The target is an alpha-type protein kinase domain-containing protein from Gammaproteobacteria, possibly a single domain of it.

Target sequence: MTTRQEQYIRDNILPGQVLRLFCQFTTPAKNKHLLLVGIEPSPLLFMVNSQIHPYVRSRAHLKSCQVLLKASEHFFLAHDSYVDCRNVCTNFSLDDLIMQVHRDARRLKGFINEEAQEQVIAAIKACPVLEKHYQNLILAELAELEAF

Starting minibinder: SEKIMREMAISALTMIEIRLQLKLIELQDEHARSGGKNAEEIERKQRIVRGKIEIVQAMLRFLRSQ

Modelled complex:
Amino acid sequence: MTTRQEQYIRDNILPGQVLRLFCQFTTPAKNKHLLLVGIEPSPLLFMVNSQIHPYVRSRAHLKSCQVLLKASEHFFLAHDSYVDCRNVCTNFSLDDLIMQVHRDARRLKGFINEEAQEQVIAAIKACPVLEKHYQNLILAELAELEAF
Amino acid sequence: SEKIMREMAISALTMIEIRLQLKLIELQDEHARSGGKNAEEIERKQRIVRGKIEIVQAMLRFLRSQ
């Protein structure tokens, strides 16, 4: 992959996109959907899961950190899914994202819609267990997008 | 629905454009390395890929203006 190819792919990786990424850090290692919510200084992502974990489901303050993505509104989802705003995934470098997209552009799934974006922002602001440092970084980057 | 089908089309065309742009960059690098050898064949391939990119970009502009 050349520097010009790298730059082209980098310009197409934007916050608000769901990506399907190979996650070496999971047990077992597998492909998962993740929502990109920050790029600088490094990629910040939330897991996109098919279900809310039972532990979370029974606890209102944790459940409020889950955002529904309706499959009827997001063509790239086979079923309704939930963005887990509790924990920021920091396991990917930007180079890793670029490499995976270079191998397969279908890994760029699509943007979440405006309603889902608003709900993610609200969840980030309200989530009591999300680290303050990440809350601030994500909201600053997403606030730039809202100014459009 | 019409909105969902449009979003699917935009996503598919974006992936196609990414592949075409990467191919164009590869051909540009090949052209630079050739030192003139096979330049006409490489330039012909570049024109084909550029033409495809123009069509894809026009389709994307149309879909995004909806």

All structures and mutation effects described here come from computation, not from experiment.

Round 1 applies I4N/R19H/Q21K/D29P to the starting binder, our first baseline. Ile4 grazes the target's Ser72 and Phe75, Arg19 sits near the like-charged target Arg106, Gln21 rests on target Tyr8, and Asp29 forms a salt bridge with target Arg4. With these mutations, the binder is expected to bind less tightly. The variant cannot be placed reliably on the target. Proline removes the bridging charge and disrupts helices, so D29P is a suspect, though it is not tested alone.

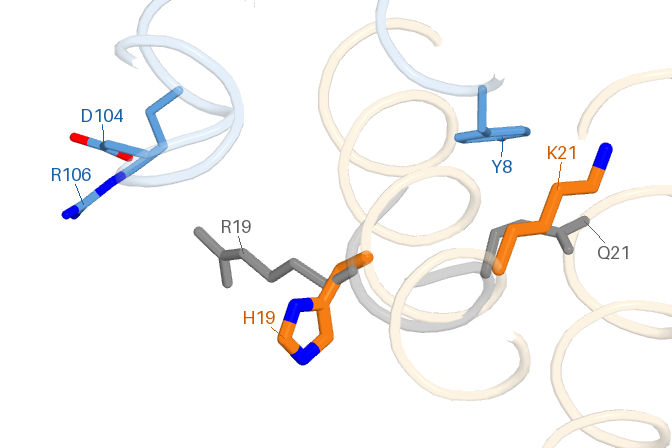
Q21K and R19H, laid onto the baseline pose near target Tyr8, Asp104 and Arg106, with old side chains in gray, new ones in orange and target residues in blue. In every panel, a dashed line is a polar contact in that particular model; the description keeps to bonds found in a majority of the models.

Round 2 tries I18P/E26D. The binder's Ile18 lies against target Tyr8, Asn12 and Ala105, while Glu26 only brushes target Gln5. The modeled complex suggests that the pair loosens binding, and the starting design stays. No dependable pose emerges. A proline in mid-helix lacks a backbone hydrogen-bond donor and could distort the face that meets the target.

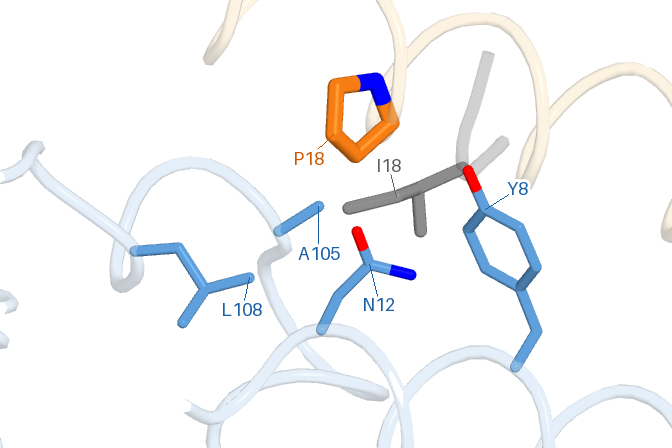
I18P beside target Tyr8, Asn12, Ala105 and Leu108.

Round 3 makes the single mutation L22H. Leu22 nestles against the target's Gln5 and Ile9, with a backbone hydrogen bond involving Gln5. L22H greatly weakens predicted binding and is dropped. The position of the binder becomes uncertain, but a flat, polar ring is plausibly a poor substitute for leucine next to the hydrophobic target Ile9.

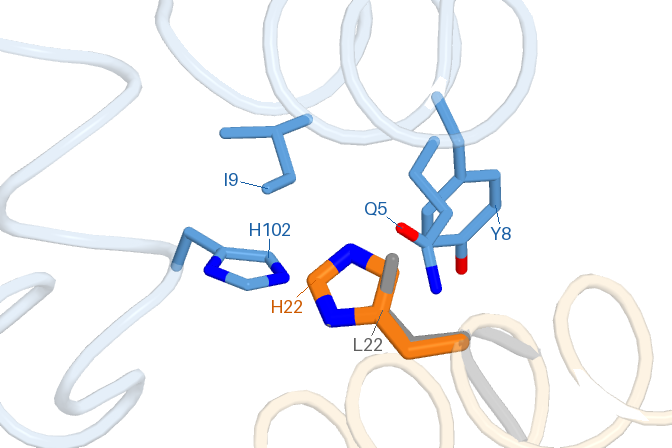
L22H, laid onto the baseline pose, with target Gln5, Tyr8, Ile9 and His102.

Round 4 combines M15E/I18W/Q21F/D29M. Met15 leans on target Ala105 and Arg106, Ile18 and Gln21 share target Tyr8, and Asp29 pairs with target Arg4. If we introduce this set, the prediction is looser binding, so we discard it. There is no trustworthy pose to inspect. Two large rings may crowd target Tyr8, and methionine cannot keep the salt bridge.

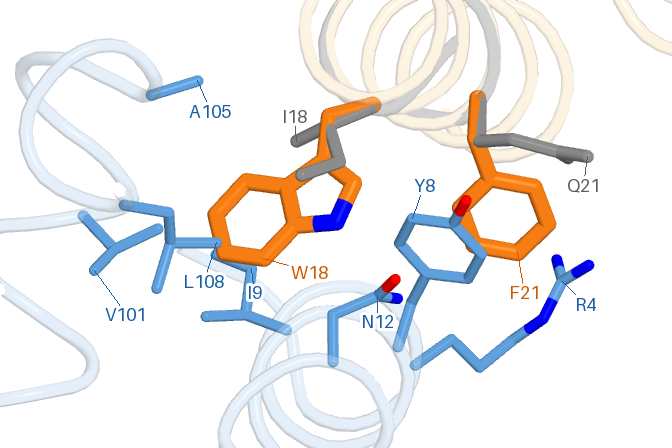
I18W and Q21F on the baseline pose, among target residues including Arg4, Tyr8, Asn12 and Ala105.

Round 5 tests E17W/R19D. Glu17 makes only glancing contact with target Tyr8, and Arg19 faces the positive target Arg106. Relative to the baseline, the pair weakens the predicted association and is not kept. Reversing the charge at 19 looks attractive on paper, but the variant has no well-defined pose, and the contacts cannot tell us which mutation is responsible.

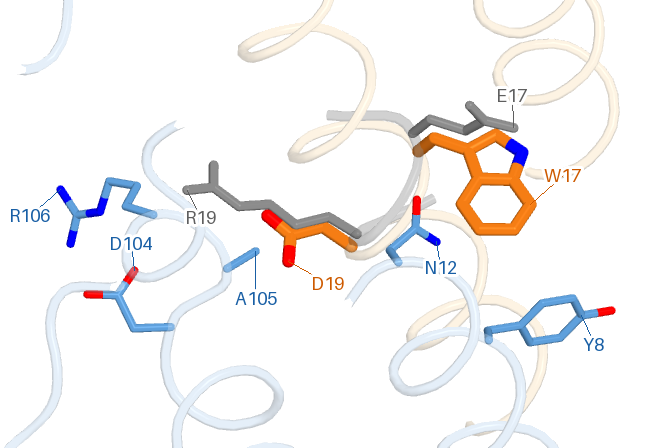
E17W and R19D near target Tyr8, Asn12, Asp104, Ala105 and Arg106.

Round 6 isolates M15D, replacing the methionine that lies on target Ala105 and Arg106. Per the model, M15D probably leaves affinity about the same, and the baseline stands. The shorter Asp15 hardly reaches either residue. Either the methionine adds little in this pose, or a negative charge near target Arg106 offsets the lost contact.

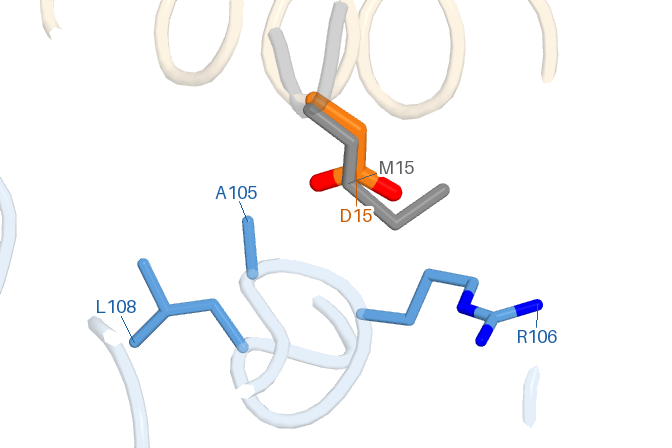
M15D with target Ala105, Arg106 and Leu108.

Round 7 tries I18L/I25Q. Ile18 contacts target Tyr8, Asn12 and Ala105, and Ile25 lies along target Arg4 and Gln5. With I18L/I25Q, the binder is expected to bind about as tightly, so neither is adopted. Leu18 keeps target Tyr8 and Asn12, and Gln25 keeps target Gln5. The binder's Lys3 gains a salt bridge to target Glu114 and Ile4 meets target Glu73, but Glu7 also nears Glu114, Ser11 loses its hydrogen bond to the target Lys109 backbone, and Met15 loses its packing. These gains and losses may simply cancel.

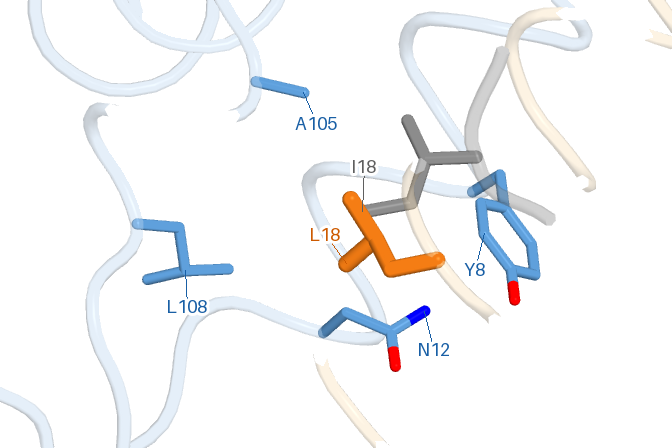
I18L against target Tyr8, Asn12, Ala105 and Leu108.

Round 8 brings in E7Y/I18S/R19K/Q28R. Glu7 skims target Phe75, Ile18 sits by target Tyr8, Arg19 is near target Arg106, and Gln28 hydrogen-bonds to target Arg4. The modeling suggests that this set loosens binding sharply, and we set it aside. No reliable complex is found. Serine gives up hydrophobic bulk and Arg28 may repel target Arg4, but the effects cannot be separated.

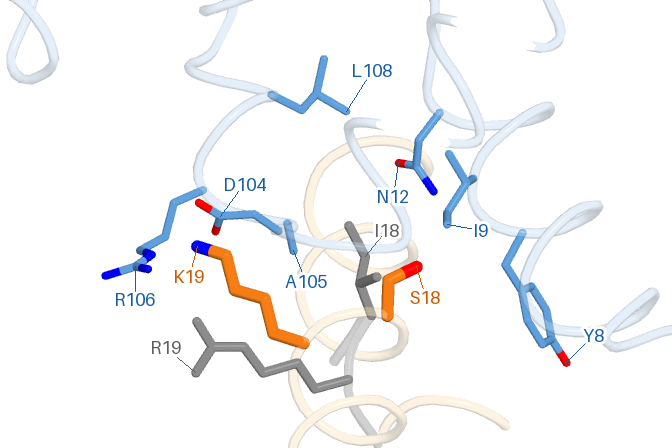
I18S and R19K near target residues including Tyr8, Asn12, Ala105 and Arg106.

Round 9 tests M15Y/I18V/L22I/D29K. The old residues contact target Ala105 and Arg106 (Met15), Tyr8, Asn12 and Ala105 (Ile18), Gln5 and Ile9 (Leu22), and Arg4 (Asp29). The combination weakens computed binding by a wide margin and is rejected. The pose is again unresolved. Lys29 would turn a salt bridge into a repulsion, and even conservative swaps at 18 and 22 may spoil the fit.

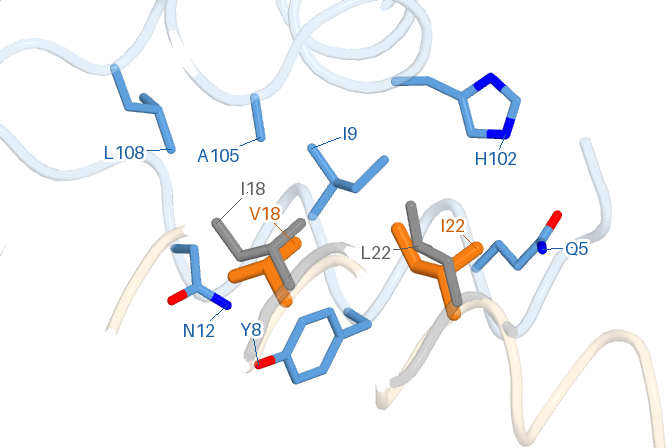
L22I and I18V, laid onto the baseline pose, by target residues including Gln5, Tyr8, Ile9 and Ala105.

Round 10 returns to the leucine beside target Gln5 and Ile9, with L22T. If we introduce L22T, we see looser predicted binding, so Leu22 stays. This variant also lacks a credible pose. Threonine is shorter, more polar and less suited to a helix. Taken with L22H, this suggests that the site needs leucine's shape as well as its hydrophobicity.

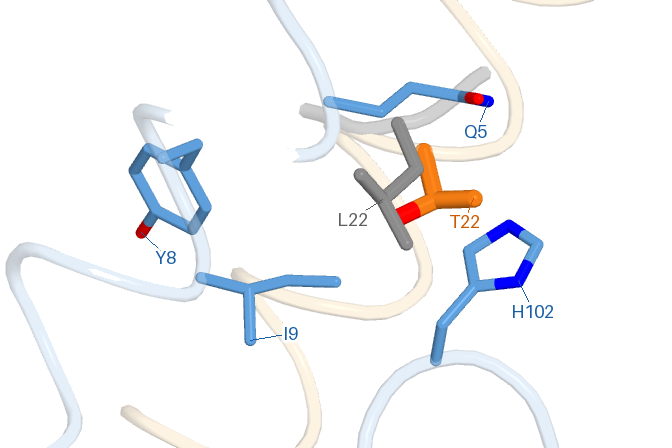
L22T with target Gln5, Tyr8, Ile9 and His102.

Round 11 makes M8V, where the binder's Met8 rests on target Phe75. Relative to the baseline, M8V leaves the modeled association essentially unaltered and is not carried forward. Val8 still reaches the ring, so a smaller hydrophobic side chain appears sufficient in this pose.

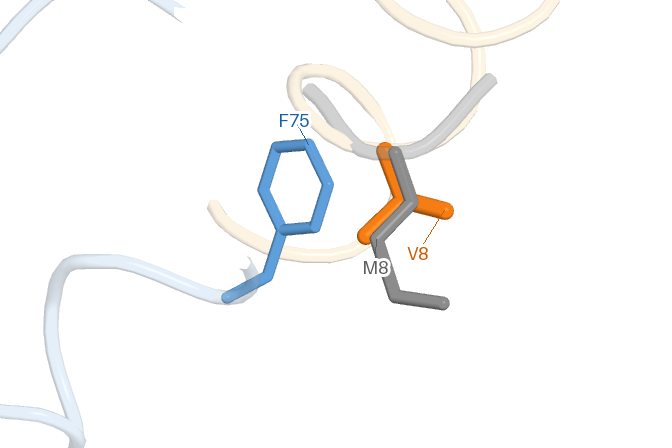
M8V next to target Phe75.

Round 12 combines I18Q/Q21R/L22F/Q28A. Ile18 and Gln21 flank target Tyr8, Leu22 meets target Gln5 and Ile9, and Gln28 hydrogen-bonds to target Arg4. Per the model, the set probably lowers affinity a great deal, and the starting design remains the baseline. The binder cannot be located with confidence. A polar residue at 18, a bulky ring at 22 and a lost hydrogen-bonding group at 28 could each contribute.

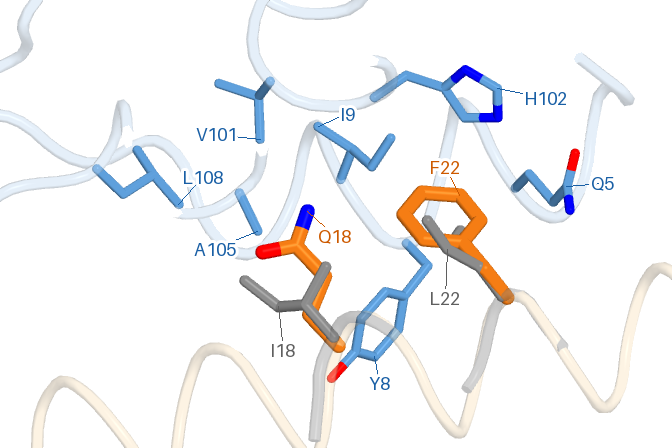
L22F and I18Q on the baseline pose, with target residues including Gln5, Tyr8, Ile9 and Leu108.

Round 13 tries E7Y/M8I/A12M/E17I. Glu7 grazes target Phe75, Met8 lies on that ring, Ala12 has no consistent target contact, and Glu17 brushes target Tyr8. With these mutations, the binder is expected to bind more tightly, and all four enter the new baseline.

The pose shifts. Tyr7 hydrogen-bonds to the backbone of target Phe111 and Asn113 and lies against target Ile112, Asn113 and Phe148. Met12 now covers target Phe75, Ile8 moves to target Glu73, and Ile17 remains peripheral. Met15 trades target Ala105 and Arg106 for Leu108, Lys109 and Gly110, while Ser11 loses its bond to the target Lys109 backbone. The larger side chains at 7 and 12 plausibly engage surface that was unused, though no mutation is isolated. E7Y was also in round 8, so it cannot carry just any combination.

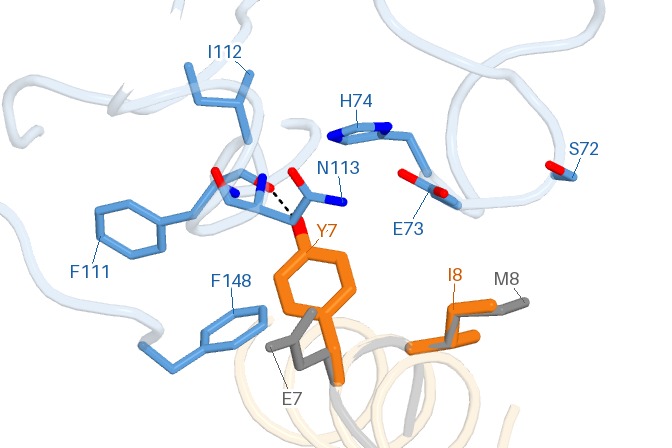
E7Y and M8I, with the old binder laid onto the new pose, near target residues including Glu73, Phe111, Ile112, Asn113 and Phe148.

Round 14 makes S11N on this baseline, where Ser11 touches target Phe75. The modeled complex suggests that S11N tightens binding substantially, and it is carried forward. Asn11 keeps that contact, reaches target Phe111 and hydrogen-bonds to its backbone. Farther along the helix, Asp29 gains a hydrogen bond to target Gln5. The longer amide side chain likely spans a gap that serine could not, giving the target's backbone a polar partner beside two aromatic rings.

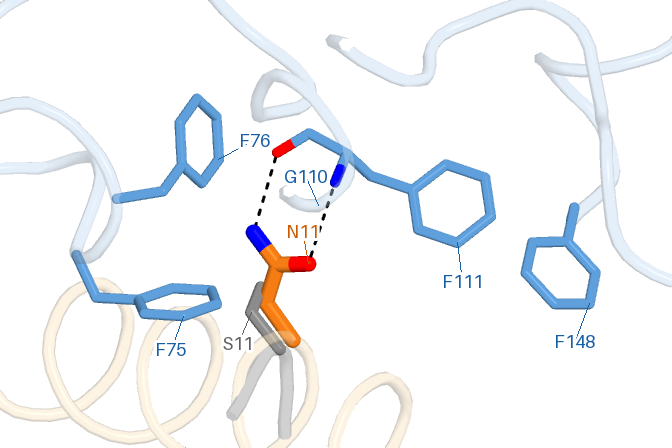
S11N among target Phe75, Phe76, Gly110, Phe111 and Phe148.

Round 15 tests M15H. Met15 now lies against target Phe75, Leu108, Lys109, Gly110 and Phe111. M15H weakens predicted binding, so the methionine stays. His15 adds a hydrogen bond to target Gln17 and keeps the other neighbors but loses Phe75, and Asp29 lets go of target Gln5. A flexible, nonpolar chain seems to fit here better than a rigid, polar ring. The tolerance of aspartate in round 6 belongs to the earlier pose, when this residue had different surroundings.

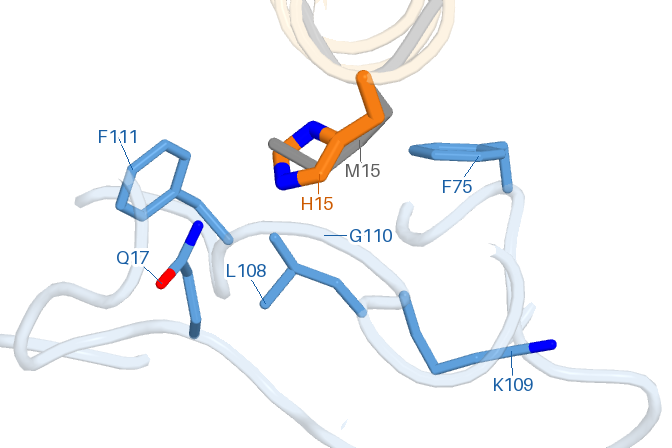
M15H with target Gln17, Phe75, Leu108, Lys109, Gly110 and Phe111.

Round 16 tries N11D/M12R. Both old residues touch target Phe75, and Asn11 also contacts target Phe111 and bonds to its backbone. If we introduce the pair, the model shows much looser binding, and the baseline is unchanged. Asp11 keeps those interactions and adds target Gly110, while Arg12 still lies on target Phe75. Elsewhere, Leu22 loses its packing with target Gln5, and Asp29 switches its hydrogen bond from Gln5 to target Thr2. Such modest changes do not explain the size of the drop. A likely cost is stripping water from charged groups to place them against aromatic rings.

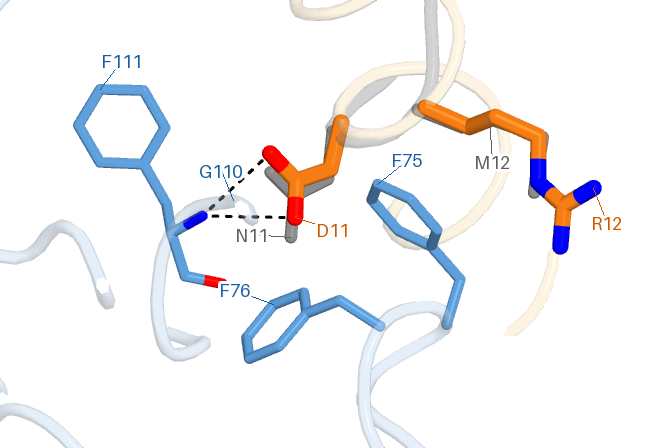
N11D and M12R beside target Phe75, Phe76, Gly110 and Phe111.

Round 17 applies I8M/I17E, restoring the starting residues at both positions. Ile8 contacts target Glu73, and Ile17 just skims target Tyr8. Relative to the baseline, the pair strengthens the predicted association and is kept. Met8 reaches target His74 as well as Glu73, and Glu17 stays marginal. Lys3 forms a salt bridge with target Glu114, while Asp29 loses its bond to target Gln5, which therefore seems dispensable. Methionine's reach may help, as may a polar residue at the interface edge, but the two are not separated.

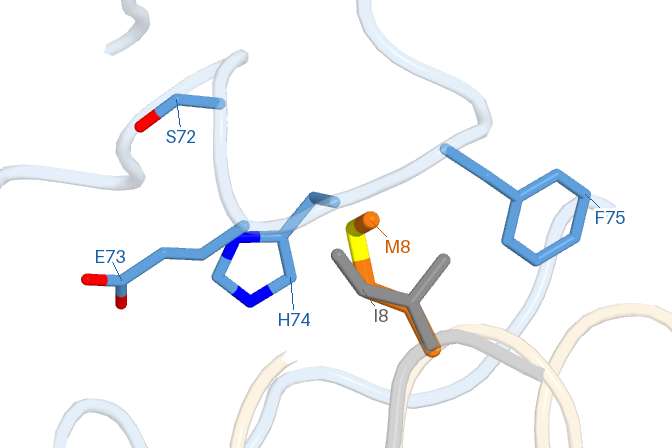
I8M near target Ser72, Glu73, His74 and Phe75.

The round 17 design is the best overall. It differs from the start by E7Y/S11N/A12M, has a confidently modeled interface and is predicted to bind far more tightly.

Final minibinder: SEKIMRYMAINMLTMIEIRLQLKLIELQDEHARSGGKNAEEIERKQRIVRGKIEIVQAMLRFLRSQ

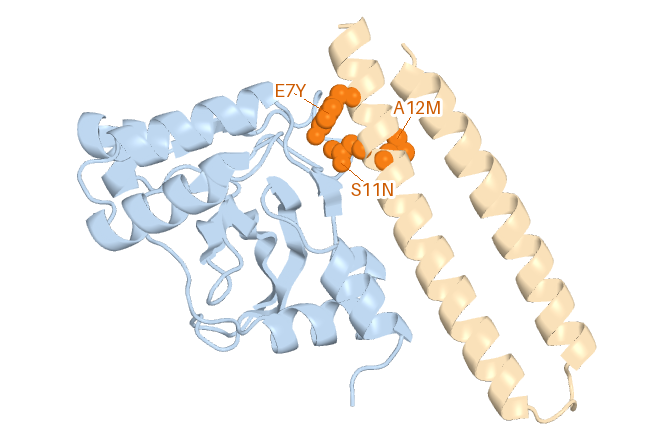
The whole final complex, with the target in pale blue, the binder in pale orange and side chains that differ from the start as orange spheres.

The predictions favor a binder whose first helix joins two patches of this target. At the patch around target Phe75 and Leu108 to Asn113, they favor a neutral amide at binder position 11, bonded to the target Phe111 backbone, which is the clearest single gain. Around it sit Tyr7, which in the final model bonds to the target Ile112 backbone and rests on Asn113, and flexible methionines at 8, 12 and 15. Lys3 adds a salt bridge to target Glu114.

At the patch formed by target Arg4, Gln5, Tyr8, Ile9 and Asn12, the predictions favor leucine at binder position 22 and a similarly sized aliphatic residue at 18, supported by Gln21 and Ile25. Gln28 and Asp29 supply a hydrogen bond and a negative charge for target Arg4.

The predictions disfavor histidine or threonine at 22, histidine at 15 in the final pose, and the charged pair at 11 and 12. On the weaker evidence of combined mutations, they also argue against proline in this helix, bulky rings around target Tyr8 and positive charges facing target Arg4.